Biochemist: The target is a CdiI immunity protein domain-containing protein from Actinomycetes: MDNLVRFIHARYEADCHAFAYVAQVFGGEALLDSHLPMLDLIDSLARDYTAMGPDDPRSAGLAHALRVLAQSYAEHPDYRQEWRP

The starting antibody Fv, numbered sequentially along each of its heavy (HC) and light (LC) chains, is: VH: QVQLVESGGGVVRPGRSLRLSCAASGFTFSNYNMNWVRQAPGKGLEWVAYISSSGYFEYYRDSVKGRFTISRDDSKNTLYLQMNSLRTEDTAVYYCARENRYPRSPSERPIGGFVWGLGTTVTVSS VL: DIVMTQSPLSLSVTPGEPASISCRSSQSLLYVKGNNIVDWYLQKPGHSPQLLIYLNSIRYSGVPDRFSGSGSGTEYTLKISRVEAEDVGVYYCMQYLEFPYTFGQGTKLEIK

Backbone model:
């Protein structure tokens, strides 16, 4: 699960760096503005998941949500098939 | 005025430990991802480690994974690199680097790239 | 890991003449709408590296307009339209699309 959370974070960091270019060059911040809340959400989900003990009843639902988020990057070579929801 | 000042370098024998510090000033430290980059004598730049602004995500180059630990203390505006089990190939100048991010605040206008510290020298020799 | 390969590794230029430094990546750095996640740094003798160009083509504040970056995909170029004495040092490209972040080997620029 730590690898799943790290994978998602690395993908969204790369997205945010790329979208900064669009905002800087083209003056439109729409892609960056829509993607920034997702990075904050990933930080929050990762924090919450790590704080849960292995027996927390919310753990399965959060793990499922993280797997759904990772599917956006299923074509990435570091994606693992065991992360399918 | 953005400043990054590293300290804690020195001469040590292989297998020993050192802890590097990077004192940050002139910006809101907690808003920025931070990195360590090193440069062996006469060699090029080599990225070592990253820590996210939240402190939650850490990434390392493979050759230091398990030996080095990046950390941050936002209350002290300080970045750290704990270097254990040092090897001769770890000999380098170590730079603290602020990773600029996209703009989030009128008072903070990061625009991309790294802002580099002064460097601190680590020599690992028998 | 994404390998960044610079050429030439050393460059000797007459003042006032142009210079061109190439950087090739082992994987495409092209991302959404043509974004290219590449920086260029100059390390002057005895100094820390300093940012010249970020996101392939955007000059950092205070960088003279004789410096320009271009390229896409796997091929990137830093150009200096007229080299000056203060431009002496080692130039590095860096990718930050994927961890680990990686630098090129460096290109040493000298004055003839």
């Amino acid at each position: 699960m730590d690898n799943l959370v790290r994978f998602i974070h690395a993908r969204y960091e790369a997205d945010c760096h790329a979208f900064a270019y669009v905002a800087q060059v083209f003056g439109g911040e729409a892609l960056l503005d829509s993607h920034l809340p997702m990075l904050d959400l990933i930080d929050s989900l990762a924090r919450d998941y790590t704080a849960m003990g292995p027996d927390d009843p919310r753990s399965a639902g959060l793990a499922h949500a993280l797997r759904v988020l990772a599917q956006s990057y299923a074509e990435h070579p570091d994606y693992r098939q065991e992360w399918r929801p | 005025q953005v400043q990054l000042v590293e300290s804690g370098g020195g001469v040590v024998r292989p297998g020993r430990s050192l802890r590097l510090s990077c004192a940050a000033s002139g910006f809101t430290f907690s808003n920025y991802n931070m990195n360590w980059v090193r440069q062996a004598p006469g060699k090029g730049l080599e990225w070592v480690a990253y820590i996210s602004s939240s402190g939650y995500f850490e990434y390392y180059r493979d050759s230091v994974k398990g030996r080095f630990t990046i950390s941050r203390d936002d209350s002290k505006n300080t970045l750290y690199l704990q270097m254990n089990s040092l090897r001769t190939e770890d000999t380098a100048v170590y730079y603290c680097a602020r990773e600029n991010r996209y703009p989030r605040s009128p008072s903070e206008r990061p625009i991309g790239g790294f802002v580099w510290g002064l460097g601190t020298t680590v020599t690992v020799s028998s | 890991d994404i390998v960044m390969t610079q050429s030439p590794l050393s460059l000797s230029v007459t003042p006032g003449e142009p210079a061109s430094i190439s950087c090739r990546s082992s994987q495409s750095l092209l991302y959404v709408k043509g974004n290219n996640i590449v920086d260029w740094y100059l390390q002057k003798p005895g100094h820390s590296p300093q940012l010249l160009i970020y996101l392939n083509s955007i000059r950092y504040s205070g960088v003279p307009d004789r410096f320009s970056g271009s390229g896409s995909g796997t091929e990137y170029t830093l150009k200096i339209s007229r080299v000056e004495a203060e431009d002496v040092g080692v130039y590095y490209c860096m990718q930050y699309l994927e961890f680990p972040y990686t630098f090129g080997q460096g290109t040493k620029l000298e004055i003839k």

All structures and binding changes here are computational predictions, not observations.

What does LC phenylalanine 99 to isoleucine do?

Structural biologist: It ranks about the same, so the start remains the incumbent. Packing against target Ala10 disappears, as do two HC salt bridges, though new contacts with target Leu32 and His17 may compensate.

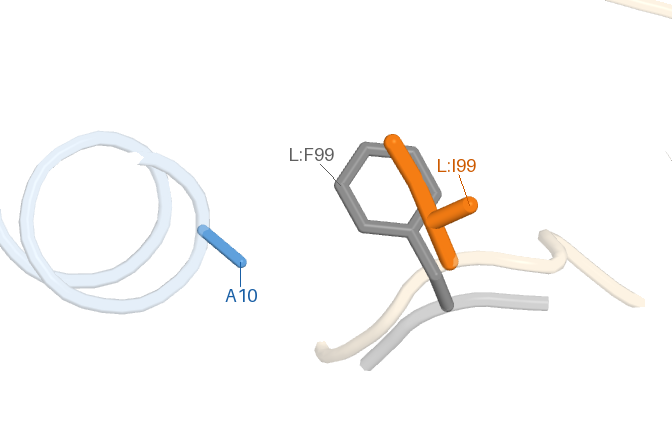
LC phenylalanine 99 to isoleucine near target Ala10, with the old side chain gray, the new orange and target residues blue. Throughout, dashed lines are the polar contacts of just the one model drawn; the discussion ignores those that don't recur across predictions.

Biochemist: And HC tyrosine 56 to phenylalanine with LC isoleucine 37 to histidine?

Structural biologist: The pair is predicted to stabilize the complex and is carried forward. HC Phe56 still lies against target Ala46 and Arg47 but gives up hydrogen bonds to the Ala46 backbone and Thr50. Where LC Ile37 only grazes target Ala14 and His17, histidine meets both and hydrogen-bonds to His17. That may supply the gain, but neither substitution is tested alone.

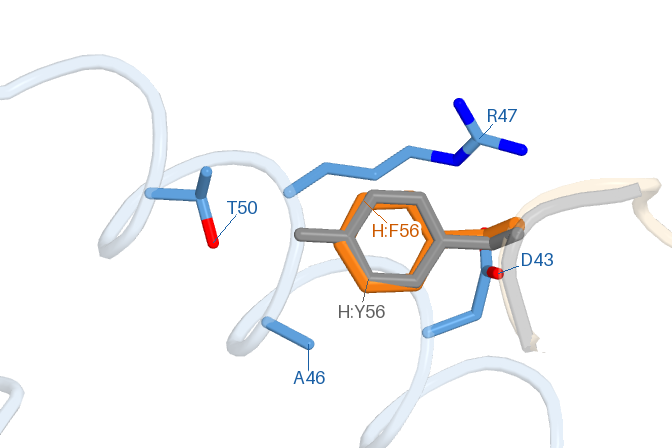
HC tyrosine 56 to phenylalanine beside target Ala46, Arg47 and Thr50.

Biochemist: What about HC tyrosine 102 to leucine?

Structural biologist: It ranks worse than the incumbent. Leucine still touches target Glu13, Cys16, His17 and Leu39, but loses Leu32, Leu36 and the hydrogen bond to Glu13. The site seems to suit a long ring with a polar tip.

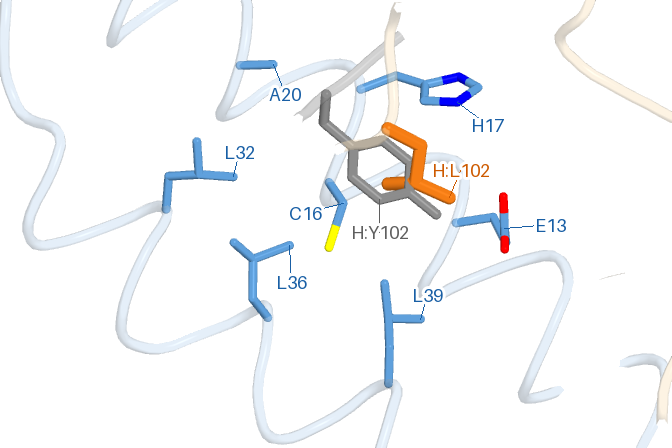
HC tyrosine 102 to leucine among target Glu13, Cys16, Leu32 and Leu36.

Biochemist: HC tyrosine 50 to tryptophan, together with LC asparagine 35 to aspartate?

Structural biologist: That is computed to be unfavorable, so neither stays. HC Trp50 reaches target Glu13 as well as His9, while HC Asn33 loses its hydrogen bond to Glu13. LC Asp35 keeps the contacts with target Ala18 and Tyr21 but adds a charge there. Either bulk or charge could be responsible.

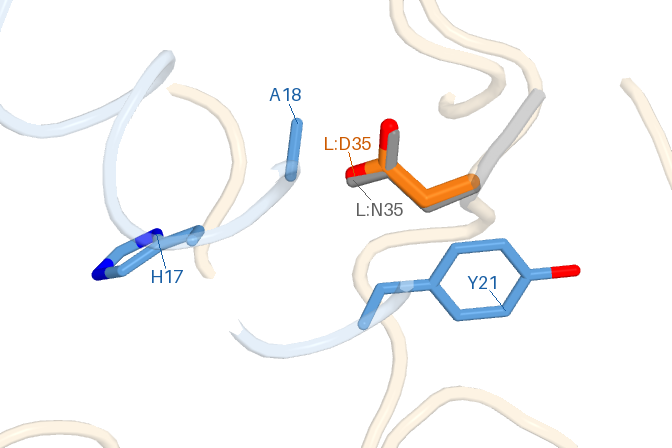
LC asparagine 35 to aspartate near target Ala18 and Tyr21.

Biochemist: How about HC phenylalanine 56 to alanine plus HC glutamate 58 to tyrosine?

Structural biologist: Together they are expected to hurt. HC Ala56 retains target Arg47 but no longer reaches Ala46, and HC Tyr58 simply preserves the backbone hydrogen bond to target Arg6. Lost aromatic surface is one plausible cause, and lost charge near Arg6 another.

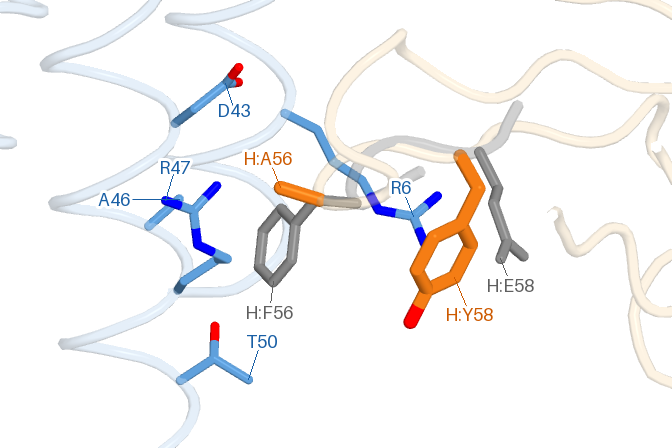
HC phenylalanine 56 to alanine and glutamate 58 to tyrosine, with target Arg6, Ala46 and Arg47.

Biochemist: What happens with HC arginine 104 to tryptophan?

Structural biologist: The design ranks far worse. Arginine forms a salt bridge with target Asp40, which a neutral ring cannot replace. The variant has no reliable predicted pose, so that explanation rests on the incumbent's structure alone.

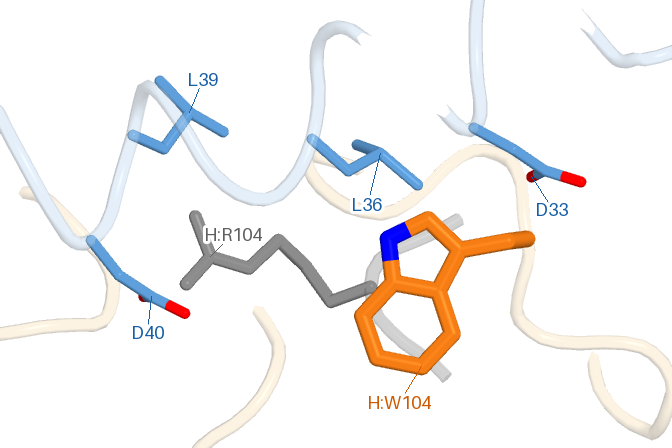
HC arginine 104 to tryptophan, overlaid on the incumbent's pose near target Leu36 and Asp40.

Biochemist: And HC tyrosine 50 to valine with HC serine 54 to threonine?

Structural biologist: This combination is predicted to destabilize the complex. Valine loses tyrosine's contact with target His9. Threonine keeps serine's hydrogen bond to target Asp43 and adds packing there, but the backbone bond to target Arg47 goes. Either loss might matter.

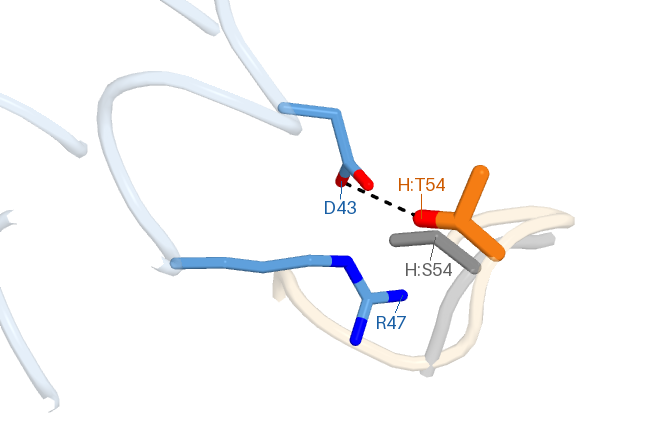
HC serine 54 to threonine beside target Asp43 and Arg47.

Biochemist: What of HC glutamate 58 to aspartate?

Structural biologist: It ranks better and becomes the incumbent. The backbone hydrogen bond to target Arg6 is now joined by a salt bridge. Since the charge is unchanged, the shorter side chain probably places it better. HC Phe56 also picks up target Thr50, and LC Lys33 target Val22.

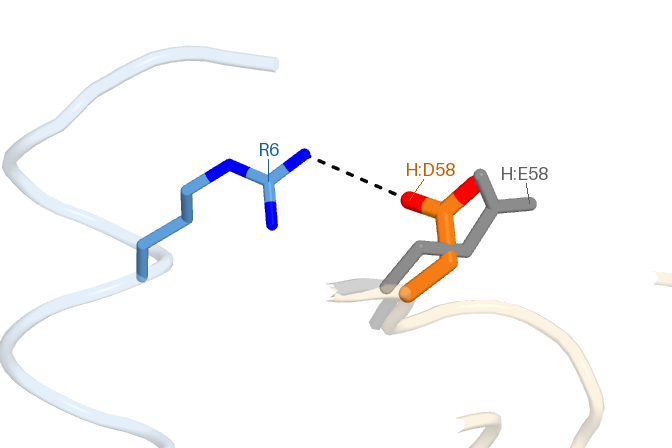
HC glutamate 58 to aspartate beside target Arg6.

Biochemist: LC tyrosine 54 to threonine, in the framework?

Structural biologist: That is computed to be roughly neutral, and the incumbent stands. Both the hydrogen bond and the packing with target Gln24 vanish, suggesting that this contact contributes little.

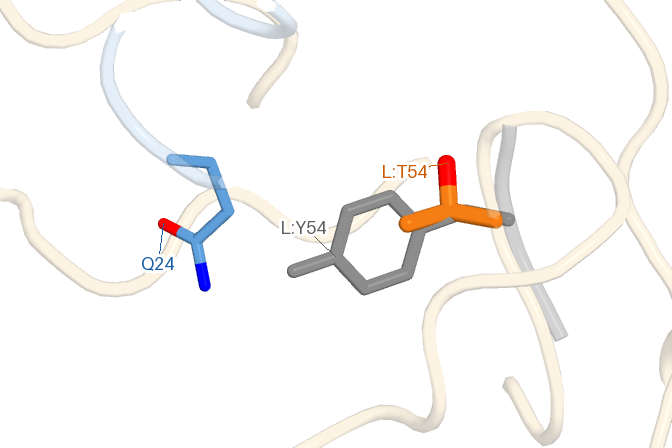
LC tyrosine 54 to threonine near target Gln24.

Biochemist: How does HC phenylalanine 57 to glutamine fare?

Structural biologist: It is expected to hurt badly. The ring nestles among target Met1, Val5, His9, Asp43 and Ala46, where a flexible polar amide is presumably a poor replacement. The variant cannot be placed with confidence, so its own contacts are unknown.

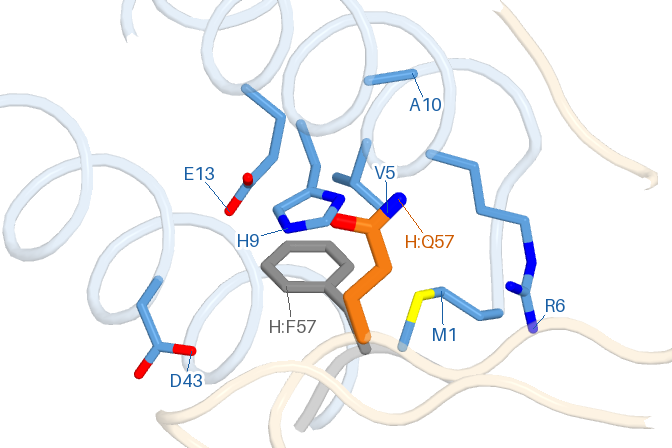
HC phenylalanine 57 to glutamine, overlaid on the incumbent's pose near target Met1, Val5 and His9.

Biochemist: And LC lysine 33 to tyrosine?

Structural biologist: This is predicted to stabilize the complex greatly, giving a new incumbent. Lysine touches target Ala18 and Val22, whereas tyrosine sits against Ala18 and Phe19. A ring likely suits this nonpolar patch better than a charged chain. Elsewhere, HC Arg104 gains target Leu39, and LC His37 trades contact with target Ala14 for a hydrogen bond to His17.

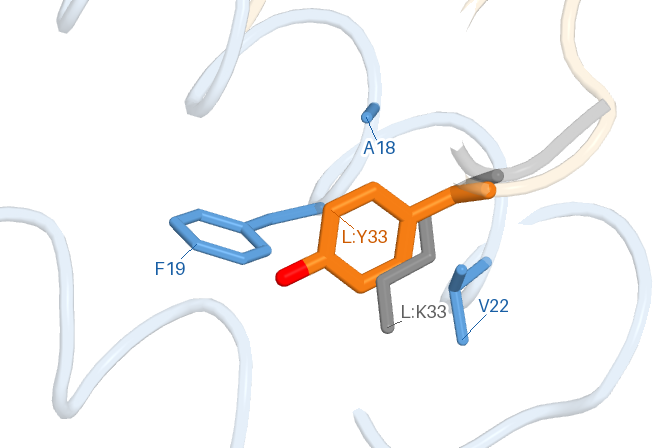
LC lysine 33 to tyrosine beside target Ala18, Phe19 and Val22.

Biochemist: What about LC tyrosine 31 to phenylalanine?

Structural biologist: It ranks worse. The ring still covers target Ala14 and Ala18, but its hydrogen bond and packing with Asp15 are gone, so the hydroxyl appears useful. LC His37 also loses its bond to target His17.

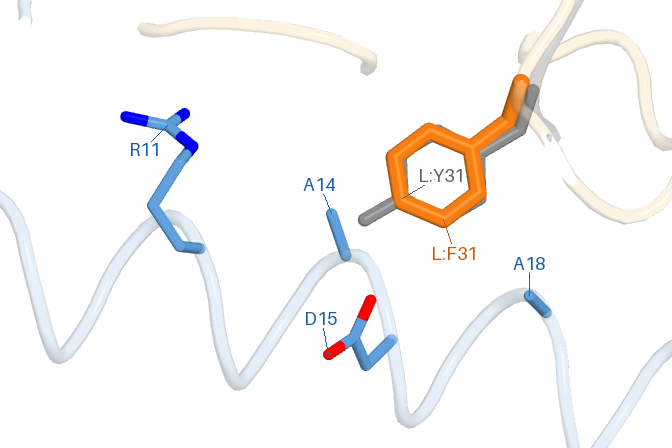
LC tyrosine 31 to phenylalanine near target Ala14, Asp15 and Ala18.

Biochemist: HC tyrosine 102 to valine?

Structural biologist: That is computed to be strongly unfavorable. Of tyrosine's contacts with target Glu13, Cys16, His17, Leu36 and Leu39, only Cys16 survives. Taken with leucine, this suggests that the penalty grows as the side chain fills less of the site.

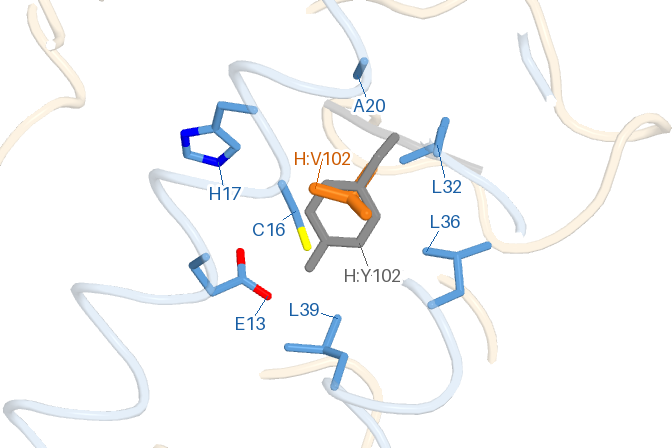
HC tyrosine 102 to valine among target Glu13, Cys16, His17 and Leu39.

Biochemist: What does HC arginine 101 to glycine do?

Structural biologist: It is expected to hurt. Arginine rests against target His17, while glycine merely brushes His17 and Ala20. LC hydrogen bonds to target His17 and Gln24 disappear, and HC Glu99 lies near the like-charged target Glu13. Glycine may also loosen the loop.

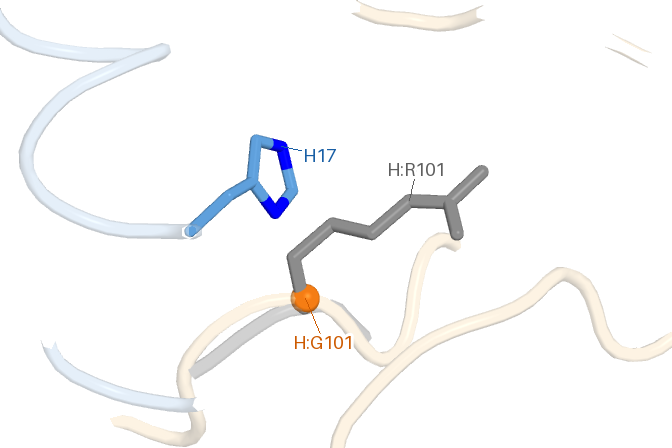
HC arginine 101 to glycine beside target His17.

Biochemist: And HC isoleucine 111 to glutamate with LC tyrosine 96 to glycine?

Structural biologist: The pair ranks far worse. HC position 111 loses its glancing contact with target Ala20 and Gln24, and LC position 96 its packing against target His17. Several other HC contacts go too. Removing the ring may be costly, but the two effects cannot be separated.

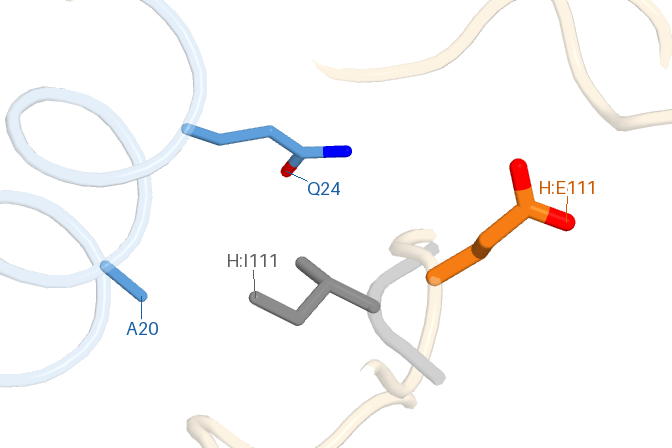
HC isoleucine 111 to glutamate near target Ala20 and Gln24.

Biochemist: Which design is best overall?

Structural biologist: The one combining HC tyrosine 56 to phenylalanine, HC glutamate 58 to aspartate, LC lysine 33 to tyrosine and LC isoleucine 37 to histidine. It ranks far better than the start, with a confidently predicted interface.

Its sequence is: VH: QVQLVESGGGVVRPGRSLRLSCAASGFTFSNYNMNWVRQAPGKGLEWVAYISSSGFFDYYRDSVKGRFTISRDDSKNTLYLQMNSLRTEDTAVYYCARENRYPRSPSERPIGGFVWGLGTTVTVSS VL: DIVMTQSPLSLSVTPGEPASISCRSSQSLLYVYGNNHVDWYLQKPGHSPQLLIYLNSIRYSGVPDRFSGSGSGTEYTLKISRVEAEDVGVYYCMQYLEFPYTFGQGTKLEIK

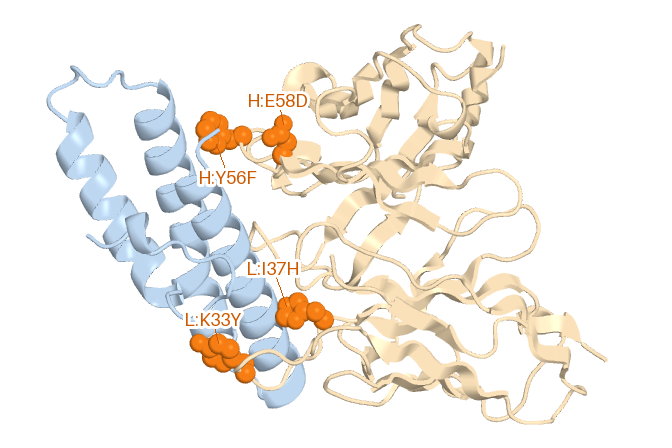
The whole final complex, with the target pale blue, the binder pale orange and side chains that differ from the start as orange spheres.

Biochemist: So what does this target want from a binder?

Structural biologist: The predictions favor aromatic rings against its helices: HC Phe57 by target Val5 and His9, HC Tyr102 between target Glu13 and Leu36, and LC Tyr33 by target Ala18 and Phe19. They also favor well-placed charges, with HC Asp58 facing target Arg6 and HC Arg104 facing target Asp40, along with the LC Tyr31 hydroxyl at target Asp15 and HC Arg101 against target His17. Support for HC Tyr50, HC Phe56, LC His37 and LC Tyr96 comes only from paired substitutions.

LC positions 54 and 99 look tolerant. Elsewhere, the predictions argue against shrinking the central rings, replacing them with flexible polar groups, or removing the partners of target Asp15 and Asp40.